Target, a resolvase/invertase-type recombinase catalytic domain-containing protein from Rhodobacterales: MIAALYLRSAVSDDDAIAEQRRLCTDYAEARGWRILDVIVDNGVGGIGVARGLTVLRDRIANGDAQAIIATDLARISRDPCHAHAFARFCRQHGADLCIVEHPIGLDTLLDLTDSVADYDKLYAERKNRL

Starting antibody Fv, with heavy (HC) and light (LC) chains each numbered sequentially: VH: EVQLVQSGAEVKKPGASVKVSCKASGYTFTEYFMYWVRQAPGQGLEWIGEIKPSTGETNFNEKFKSRATLTVDTSTSTAYLELSSLRSEDTAVYYCARVPNTGYWGQGTLVTVSS VL: DIQMTQSPSSLSASVGDRVTITCKASQNIRFLLAWFQQKPGKAPKGLIRSAKYLVSGVPSRFSGSGSGTDFTLTISSLQPEDFATYYCQQEYRLPWTFGQGTKVEIK

Co-folded model of the target and the binder:
């Protein structure tokens, strides 16, 4: 499997990015996956469209990534609707979405987004991060 | 358009080495892996190995690891396969292909090993 | 290593027929299977990636299905240009491995 990592910090924070990189890299290496891309949005808020996330969507649309790895859903977006839309986009283009802190698989993640309580639980566990 | 153009056919004696080139155009060479596959006459496809052009990292099928070398020249967007200690069973068509999204293959290079 | 087994090894069919080729993996490879077409004297050409996603420019009569260990390539209405050998490949774990091929002959 060939993966892309997505790393984001709301405030410019090299240590936060480095920790996310380490966790996502360990996740891929434990599975024997190759990392094609590491896409970083350092100092970019979790609401709206991040430039790195636009680059990532283009790679997915081209079939260039088979898995996307992030530490938690809030890295993709702090807006649950946007995070769900991104997960649907991955499935639409034949890419998996892998969340290190909640390794439940893409299909299960999409099913959970039909349950407000379960979706809020995933985001509430990250409430002390930006 | 994406193109992978390989070097011409080679005839070698047992024990020699061969170096096959694969020149890429129509895309950013460092954004994809390049892998190498061979096909003996009348046989199926066999993966030899891969290289990541941006880092030079390689992975090999254990069958070829001791005899195969993969390199790249990013300035010319060209990948190379070198296979040493050739035997008659190494007679095959050798292909390069872009990975992921393996819709793009080179035209193939016939390598014939005969005494 | 993950072994890939195709069935049948060869088949003959008429223009307009529905053709089905199967590929079985020796272990779970999830969705990570590609299908290729190879005509005599030509390089392989990608048809399907990630089990079911058409490569750009591939005719819509080609489709893929399956997950886990059992996968299928279907040609809904066989055309004269579909005379070729078809290969599956797993993309799950190194070393990358191919099925032995299925030769499709037009009657």
């Amino acid at each position: 499997m060939i993966a892309a990592l997505y790393l984001r910090s709301a405030v410019s924070d090299d240590d936060a990015i480095a920790e996310q990189r380490r966790l996502c890299t360990d996740y891929a290496e434990a599975r024997g996956w190759r990392i094609l891309d590491v896409i970083v949005d350092n100092g970019v808020g979790g609401i709206g469209v991040a430039r790195g996330l636009t680059v990532l969507r283009d790679r997915i649309a081209n079939g260039d990534a088979q898995a996307i790895i992030a530490t938690d859903l809030a890295r993709i977006s702090r807006d649950p609707c946007h995070a769900h839309a991104f997960a649907r986009f991955c499935r639409q283009h034949g890419a998996d979405l892998c969340i290190v802190e909640h390794p439940i698989g893409l299909d299960t993640l999409l099913d959970l987004t039909d349950s407000v309580a379960d979706y809020d639980k995933l985001y509430a566990e990250r409430k002390n991060r930006l | 358009e994406v193109q992978l153009v390989q070097s011409g056919a080679e005839v070698k004696k047992p024990g020699a080495s061969v170096k096959v080139s694969c020149k890429a155009s129509g895309y950013t060479f460092t954004e994809y892996f390049m892998y190498w596959v061979r096909q003996a006459p009348g046989q199926g496809l066999e993966w030899i190995g891969e290289i990541k052009p941006s880092t030079g990292e390689t992975n090999f099928n254990e069958k070829f690891k001791s005899r195969a070398t993969l390199t790249v020249d990013t300035s010319t967007s060209t990948a190379y396969l070198e296979l040493s200690s050739l035997r008659s069973e190494d007679t095959a068509v050798y292909y390069c292909a872009r990975v992921p999204n393996t819709g793009y293959w080179g035209q193939g290079t016939l390598v014939t090993v005969s005494s | 290593d993950i072994q890939m087994t195709q069935s049948p090894s060869s088949l003959s069919a008429s223009v307009g027929d529905r053709v089905t080729i199967t590929c079985k993996a020796s272990q779970n490879i999830r969705f990570l299977l590609a299908w290729f077409q190879q005509k005599p004297g030509k390089a392989p050409k990608g048809l399907i990636r990630s089990a079911k996603y058409l490569v750009s420019g591939v005719p819509s009569r080609f489709s893929g299905s399956g997950s886990g260990t059992d996968f299928t390539l279907t040609i809904s209405s066989l055309q004269p240009e579909d005379f070729a050998t078809y290969y599956c490949q797993q993309e799950y774990r190194l070393p990358w491995t191919f099925g032995q091929g299925t030769k499709v002959e037009i009657k």

All structures and binding changes below are computed predictions, not observations.

## Variant 1

Would one expect HC E31Y, HC Y32Q, LC F31Y and LC Y53I to weaken binding relative to the starting template?

Prediction: Yes, weaker binding is expected. HC Y31 gives up a salt bridge and backbone hydrogen bond to target R59, while HC Q32 still engages target D64. In CDR-L2, LC I53 retains only H93 of the target's R91–G94 stretch. These losses may outweigh new hydrogen bonds from LC Y31.

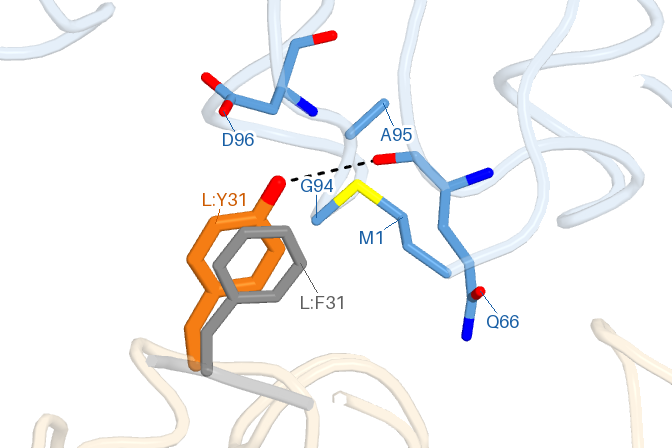
LC F31Y near target M1, Q66 and D96, with the old side chain gray, the new orange and target residues blue. Each close-up shows one of several predicted models, with close polar atoms joined by dashes; the text counts only contacts that most of the models share.

## Variant 2

Which direction does binding move with LC L32M and LC Y53R?

Prediction: Downward. LC M32 preserves the contacts with target M1 and Q66. LC R53 hydrogen-bonds to target Q92 and H93 but leaves R91 and G94, suggesting that a flat ring covers this helix end better.

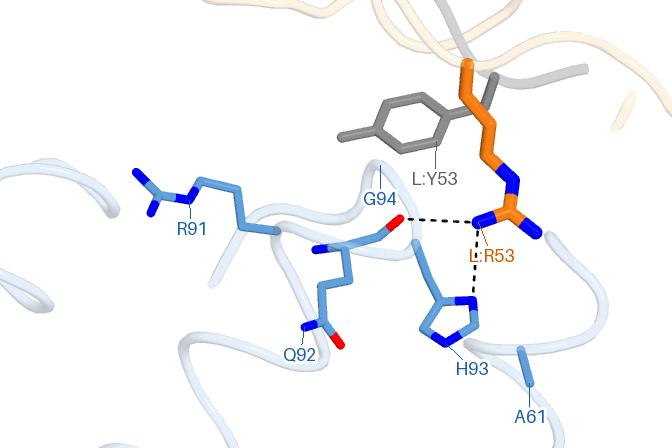
LC Y53R beside target R91–G94.

## Variant 3

With HC E31S and LC L32A, would the binder hold the target more firmly?

Prediction: Yes, more firmly. In CDR-H1, HC S31 keeps the backbone hydrogen bond to target R59 without the salt bridge. LC A32 leaves target Q66 and only grazes M1, against which LC Y92 now packs. Smaller side chains may let the loops settle, though the contacts do not clearly explain the gain. This becomes the template.

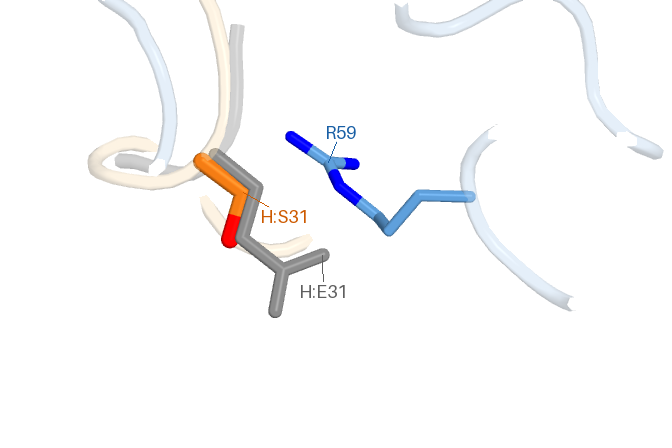
HC E31S beside target R59.

## Variant 4

Do HC S31E and LC R93E raise, lower or preserve binding?

Prediction: They lower it. The salt bridge to target R59 returns, but LC E93 in CDR-L3 loses arginine's packing on target G32. Restoring that charge pair is apparently no guarantee of improvement.

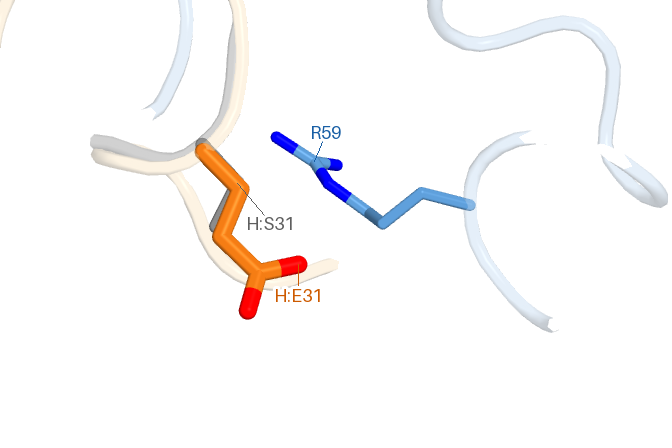
HC S31E beside target R59.

## Variant 5

True or false: with HC Y32F, HC F33I, LC R93S and LC L94E, the binder falls short of the template.

Prediction: True, it binds less well. HC F32 lacks the hydroxyl that bonds to target D64. HC I33 reaches only L36, whereas phenylalanine spans target I2, R34 and L36. New LC hydrogen bonds to the backbone of target R31 and G32 seem insufficient compensation.

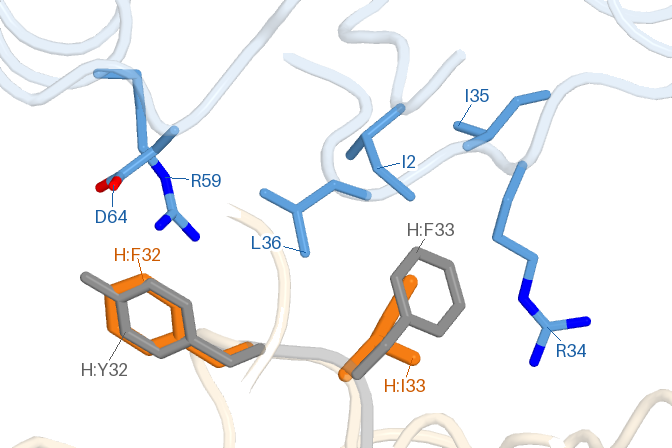
HC F33I and HC Y32F near target I2, R34, L36 and D64.

## Variant 6

How do HC N59M and LC Y92W look for binding?

Prediction: Unremarkable, with binding about unchanged. HC M59 rests more fully on target R34, and LC W92 adds a hydrogen bond to target W33. Its backbone pairing with target M1 persists, which may explain why either ring serves. The template stays.

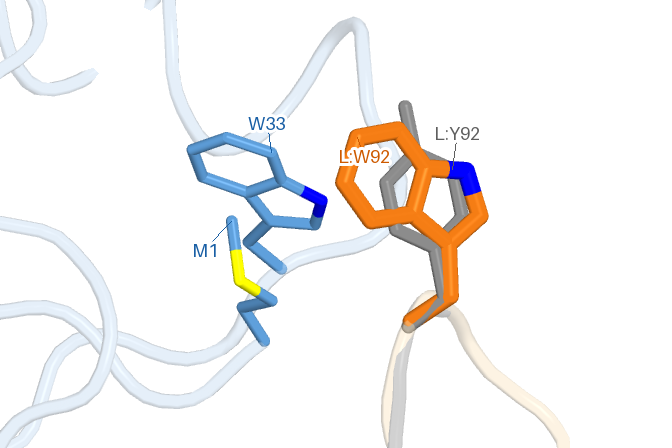
LC Y92W beside target M1 and W33.

## Variant 7

Would one anticipate weaker binding with HC S31N, HC E57L, HC P100S and LC F31L?

Prediction: Yes, much weaker. HC N31 loses the hydrogen bond to target R59, and HC L57 cannot pair with the charge of target R34. In CDR-H3, HC S100 abandons the nonpolar target residues I2 and L36. LC L31 makes no lasting contact, where phenylalanine lay against target M1, Q66, A95 and D96.

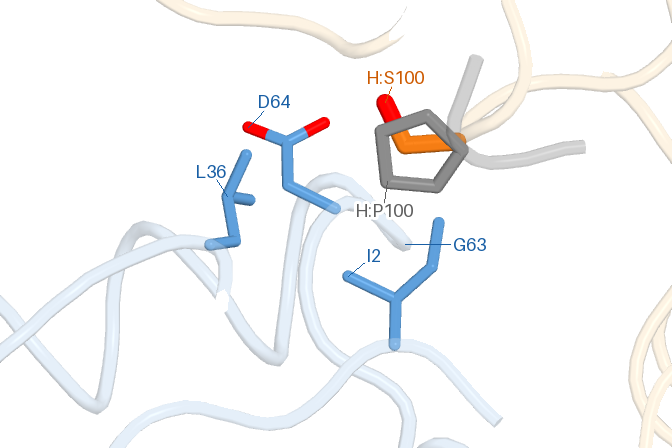
HC P100S near target I2, L36 and D64.

## Variant 8

Which way does binding go with HC F33Y, HC K52R, LC F31L and LC S50T?

Prediction: Sharply downward. Both HC replacements keep their contacts, with HC R52 still bonding to the backbone of target I35 and L36. The LC is the likelier cause: its L31 again disengages, and its T50 loses serine's hydrogen bond to target G94.

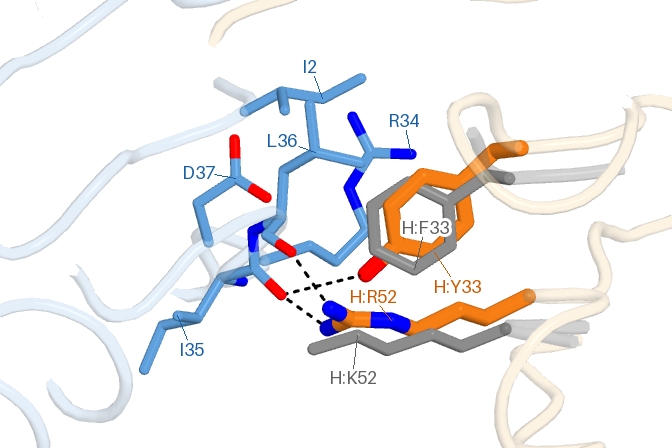
HC F33Y and HC K52R near target I2 and R34–D37.

## Variant 9

Would HC S31M, HC F33Y, LC R30K and LC Y53R give a firmer hold?

Prediction: No, a far weaker one. HC M31 and LC K30 preserve bonds to target R59 and D96, respectively, while HC Y33 shifts from target I2 toward I35. LC R53 turns toward target A61 and G63, giving up the ring's packing along Q92–G94, and framework residue LC R49 loses its bond to target H93. Disruption of this patch plausibly contributes.

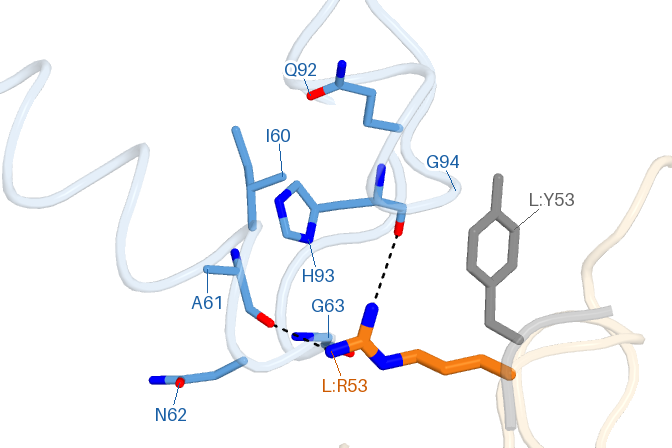
LC Y53R near target A61, G63 and Q92–G94.

## Variant 10

Indicate whether HC F33L, HC E50W, HC P100K and LC F31M raise, lower or preserve binding.

Prediction: They lower it greatly. The model finds no reliable bound arrangement, so new contacts are unknown. The mutations remove two interface rings and the HC E50 salt bridge to target R34, and put a charge where proline meets target I2 and L36.

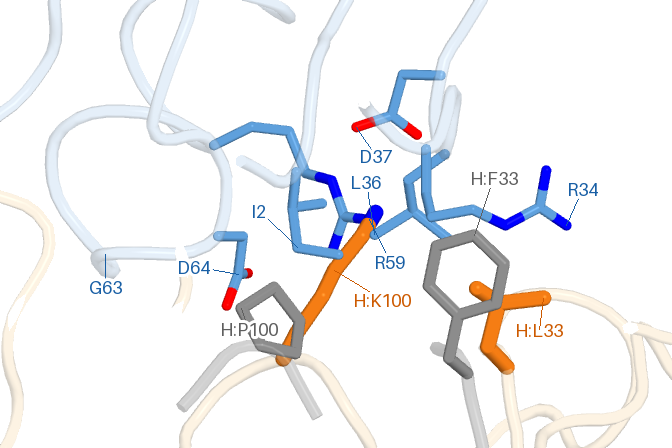
HC P100K and HC F33L overlaid on the template's pose, near target I2, R34, L36 and D64.

## Variant 11

True or false: HC P100S, LC F31Y, LC Y53F and LC L94R leave binding poorer than the template's.

Prediction: True, binding is poorer. LC Y31 adds hydrogen bonds to target Q66 and D96, LC R94 forms a salt bridge with target E29, and LC F53 keeps the ring packing. However, HC S100 only brushes the target and HC F33 loses target I2. Added polar bonds may not replace this central packing.

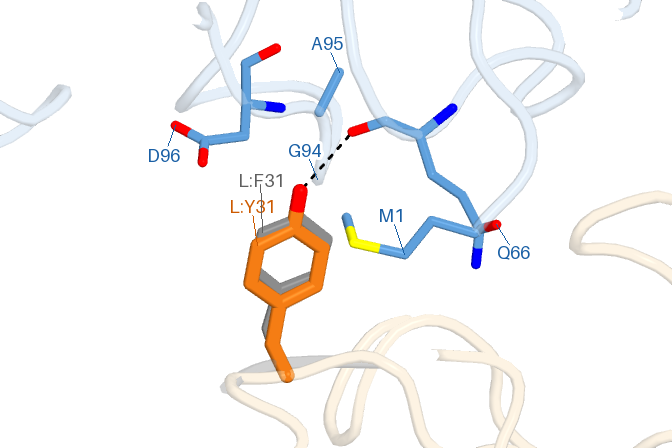
LC F31Y near target M1, Q66 and D96.

## Variant 12

What is the outlook for binding with HC K52W and HC P100Y?

Prediction: Very poor; binding deteriorates steeply, and no dependable pose emerges. Tryptophan removes the CDR-H2 amine that bonds to the backbone of target I35 and L36. Tyrosine may be too bulky for proline's place among target I2, L36 and D64.

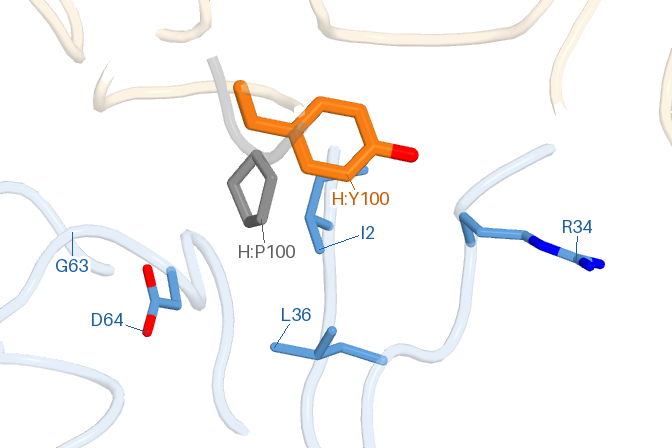
HC P100Y near target I2, L36 and D64.

## Variant 13

Would one expect LC R30E, LC Y53F, LC E91Q and LC W96Y to bind less well than the template?

Prediction: No, better binding is expected. LC F53 covers target Q92–G94 without the hydroxyl's bond to R91, and LC Q91 keeps the bonds to target M1 and Q66 while shedding a charge. Yet LC E30 replaces a salt bridge to target D96 with like charges, and LC Y96 makes only glancing contact. The contacts leave the gain unexplained. All four mutations enter the template.

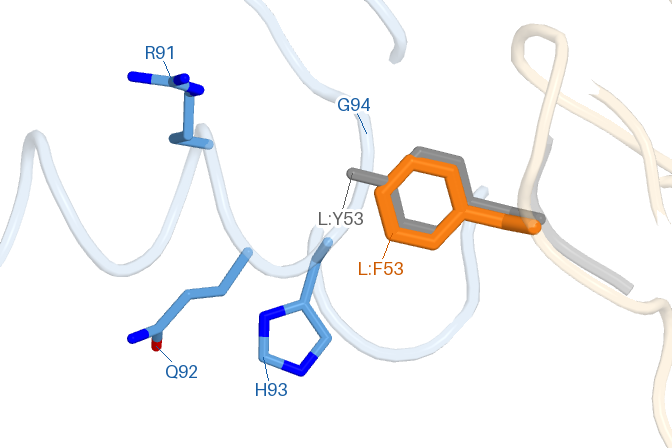
LC Y53F beside target R91–G94.

## Variant 14

Which direction does binding move with HC S31A, HC Y32L, LC A32L and LC S50V?

Prediction: Far downward, with no trustworthy pose. HC L32 and LC V50 lack the hydroxyls that bond to target D64 and G94, and LC L32 restores bulk beside target M1. Any of these could contribute.

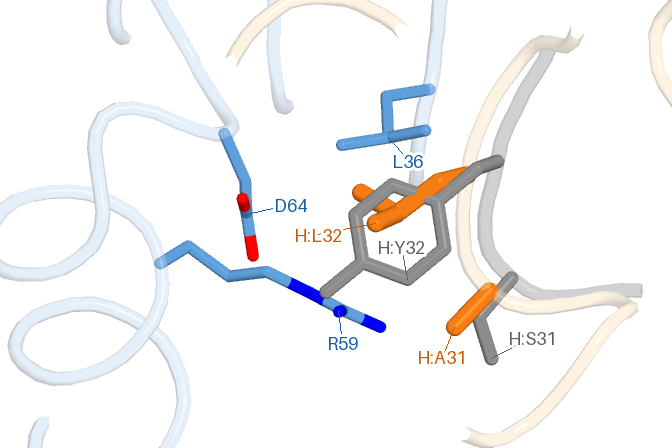
HC Y32L and HC S31A near target L36, R59 and D64.

## What the target wants

The best design is variant 13, carrying HC E31S and LC R30E, L32A, Y53F, E91Q and W96Y. It is predicted to bind far better than the start, with a confidently modelled interface.

Final sequence: VH: EVQLVQSGAEVKKPGASVKVSCKASGYTFTSYFMYWVRQAPGQGLEWIGEIKPSTGETNFNEKFKSRATLTVDTSTSTAYLELSSLRSEDTAVYYCARVPNTGYWGQGTLVTVSS VL: DIQMTQSPSSLSASVGDRVTITCKASQNIEFALAWFQQKPGKAPKGLIRSAKFLVSGVPSRFSGSGSGTDFTLTISSLQPEDFATYYCQQQYRLPYTFGQGTKVEIK

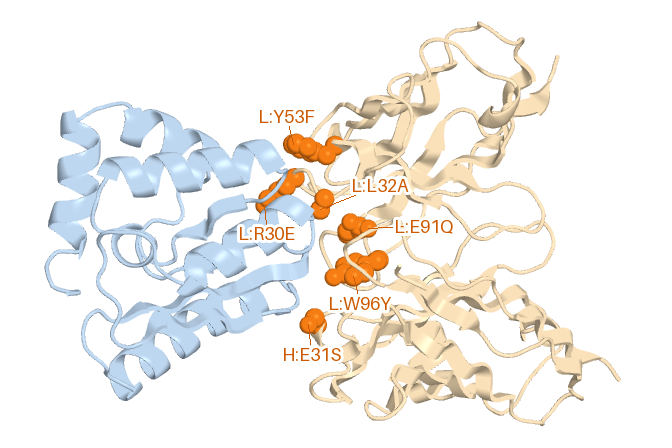
The final complex, target pale blue and binder pale orange, with side chains changed from the start as orange spheres.

The predictions favor aromatic rings at HC 33 against target I2, R34 and L36, at LC 31 against target M1 and D96, and at LC 53 along target Q92–G94. They favor compact HC P100 at the center and small residues at HC 31 and LC 32.

The favored polar contacts are HC E50 and E57 with target R34, HC K52 with the target I35 backbone, and the hydroxyls of HC Y32 and LC S50 with target D64 and G94. LC 91 and 92 pair with target M1 through their backbones and tolerate similar side chains. Salt bridges to target R59 and D96 appear dispensable.

The predictions argue against replacing those rings with nonaromatic side chains, altering HC P100, or trading packing for extra polar bonds. Because every variant combines mutations, each single-position preference remains an inference.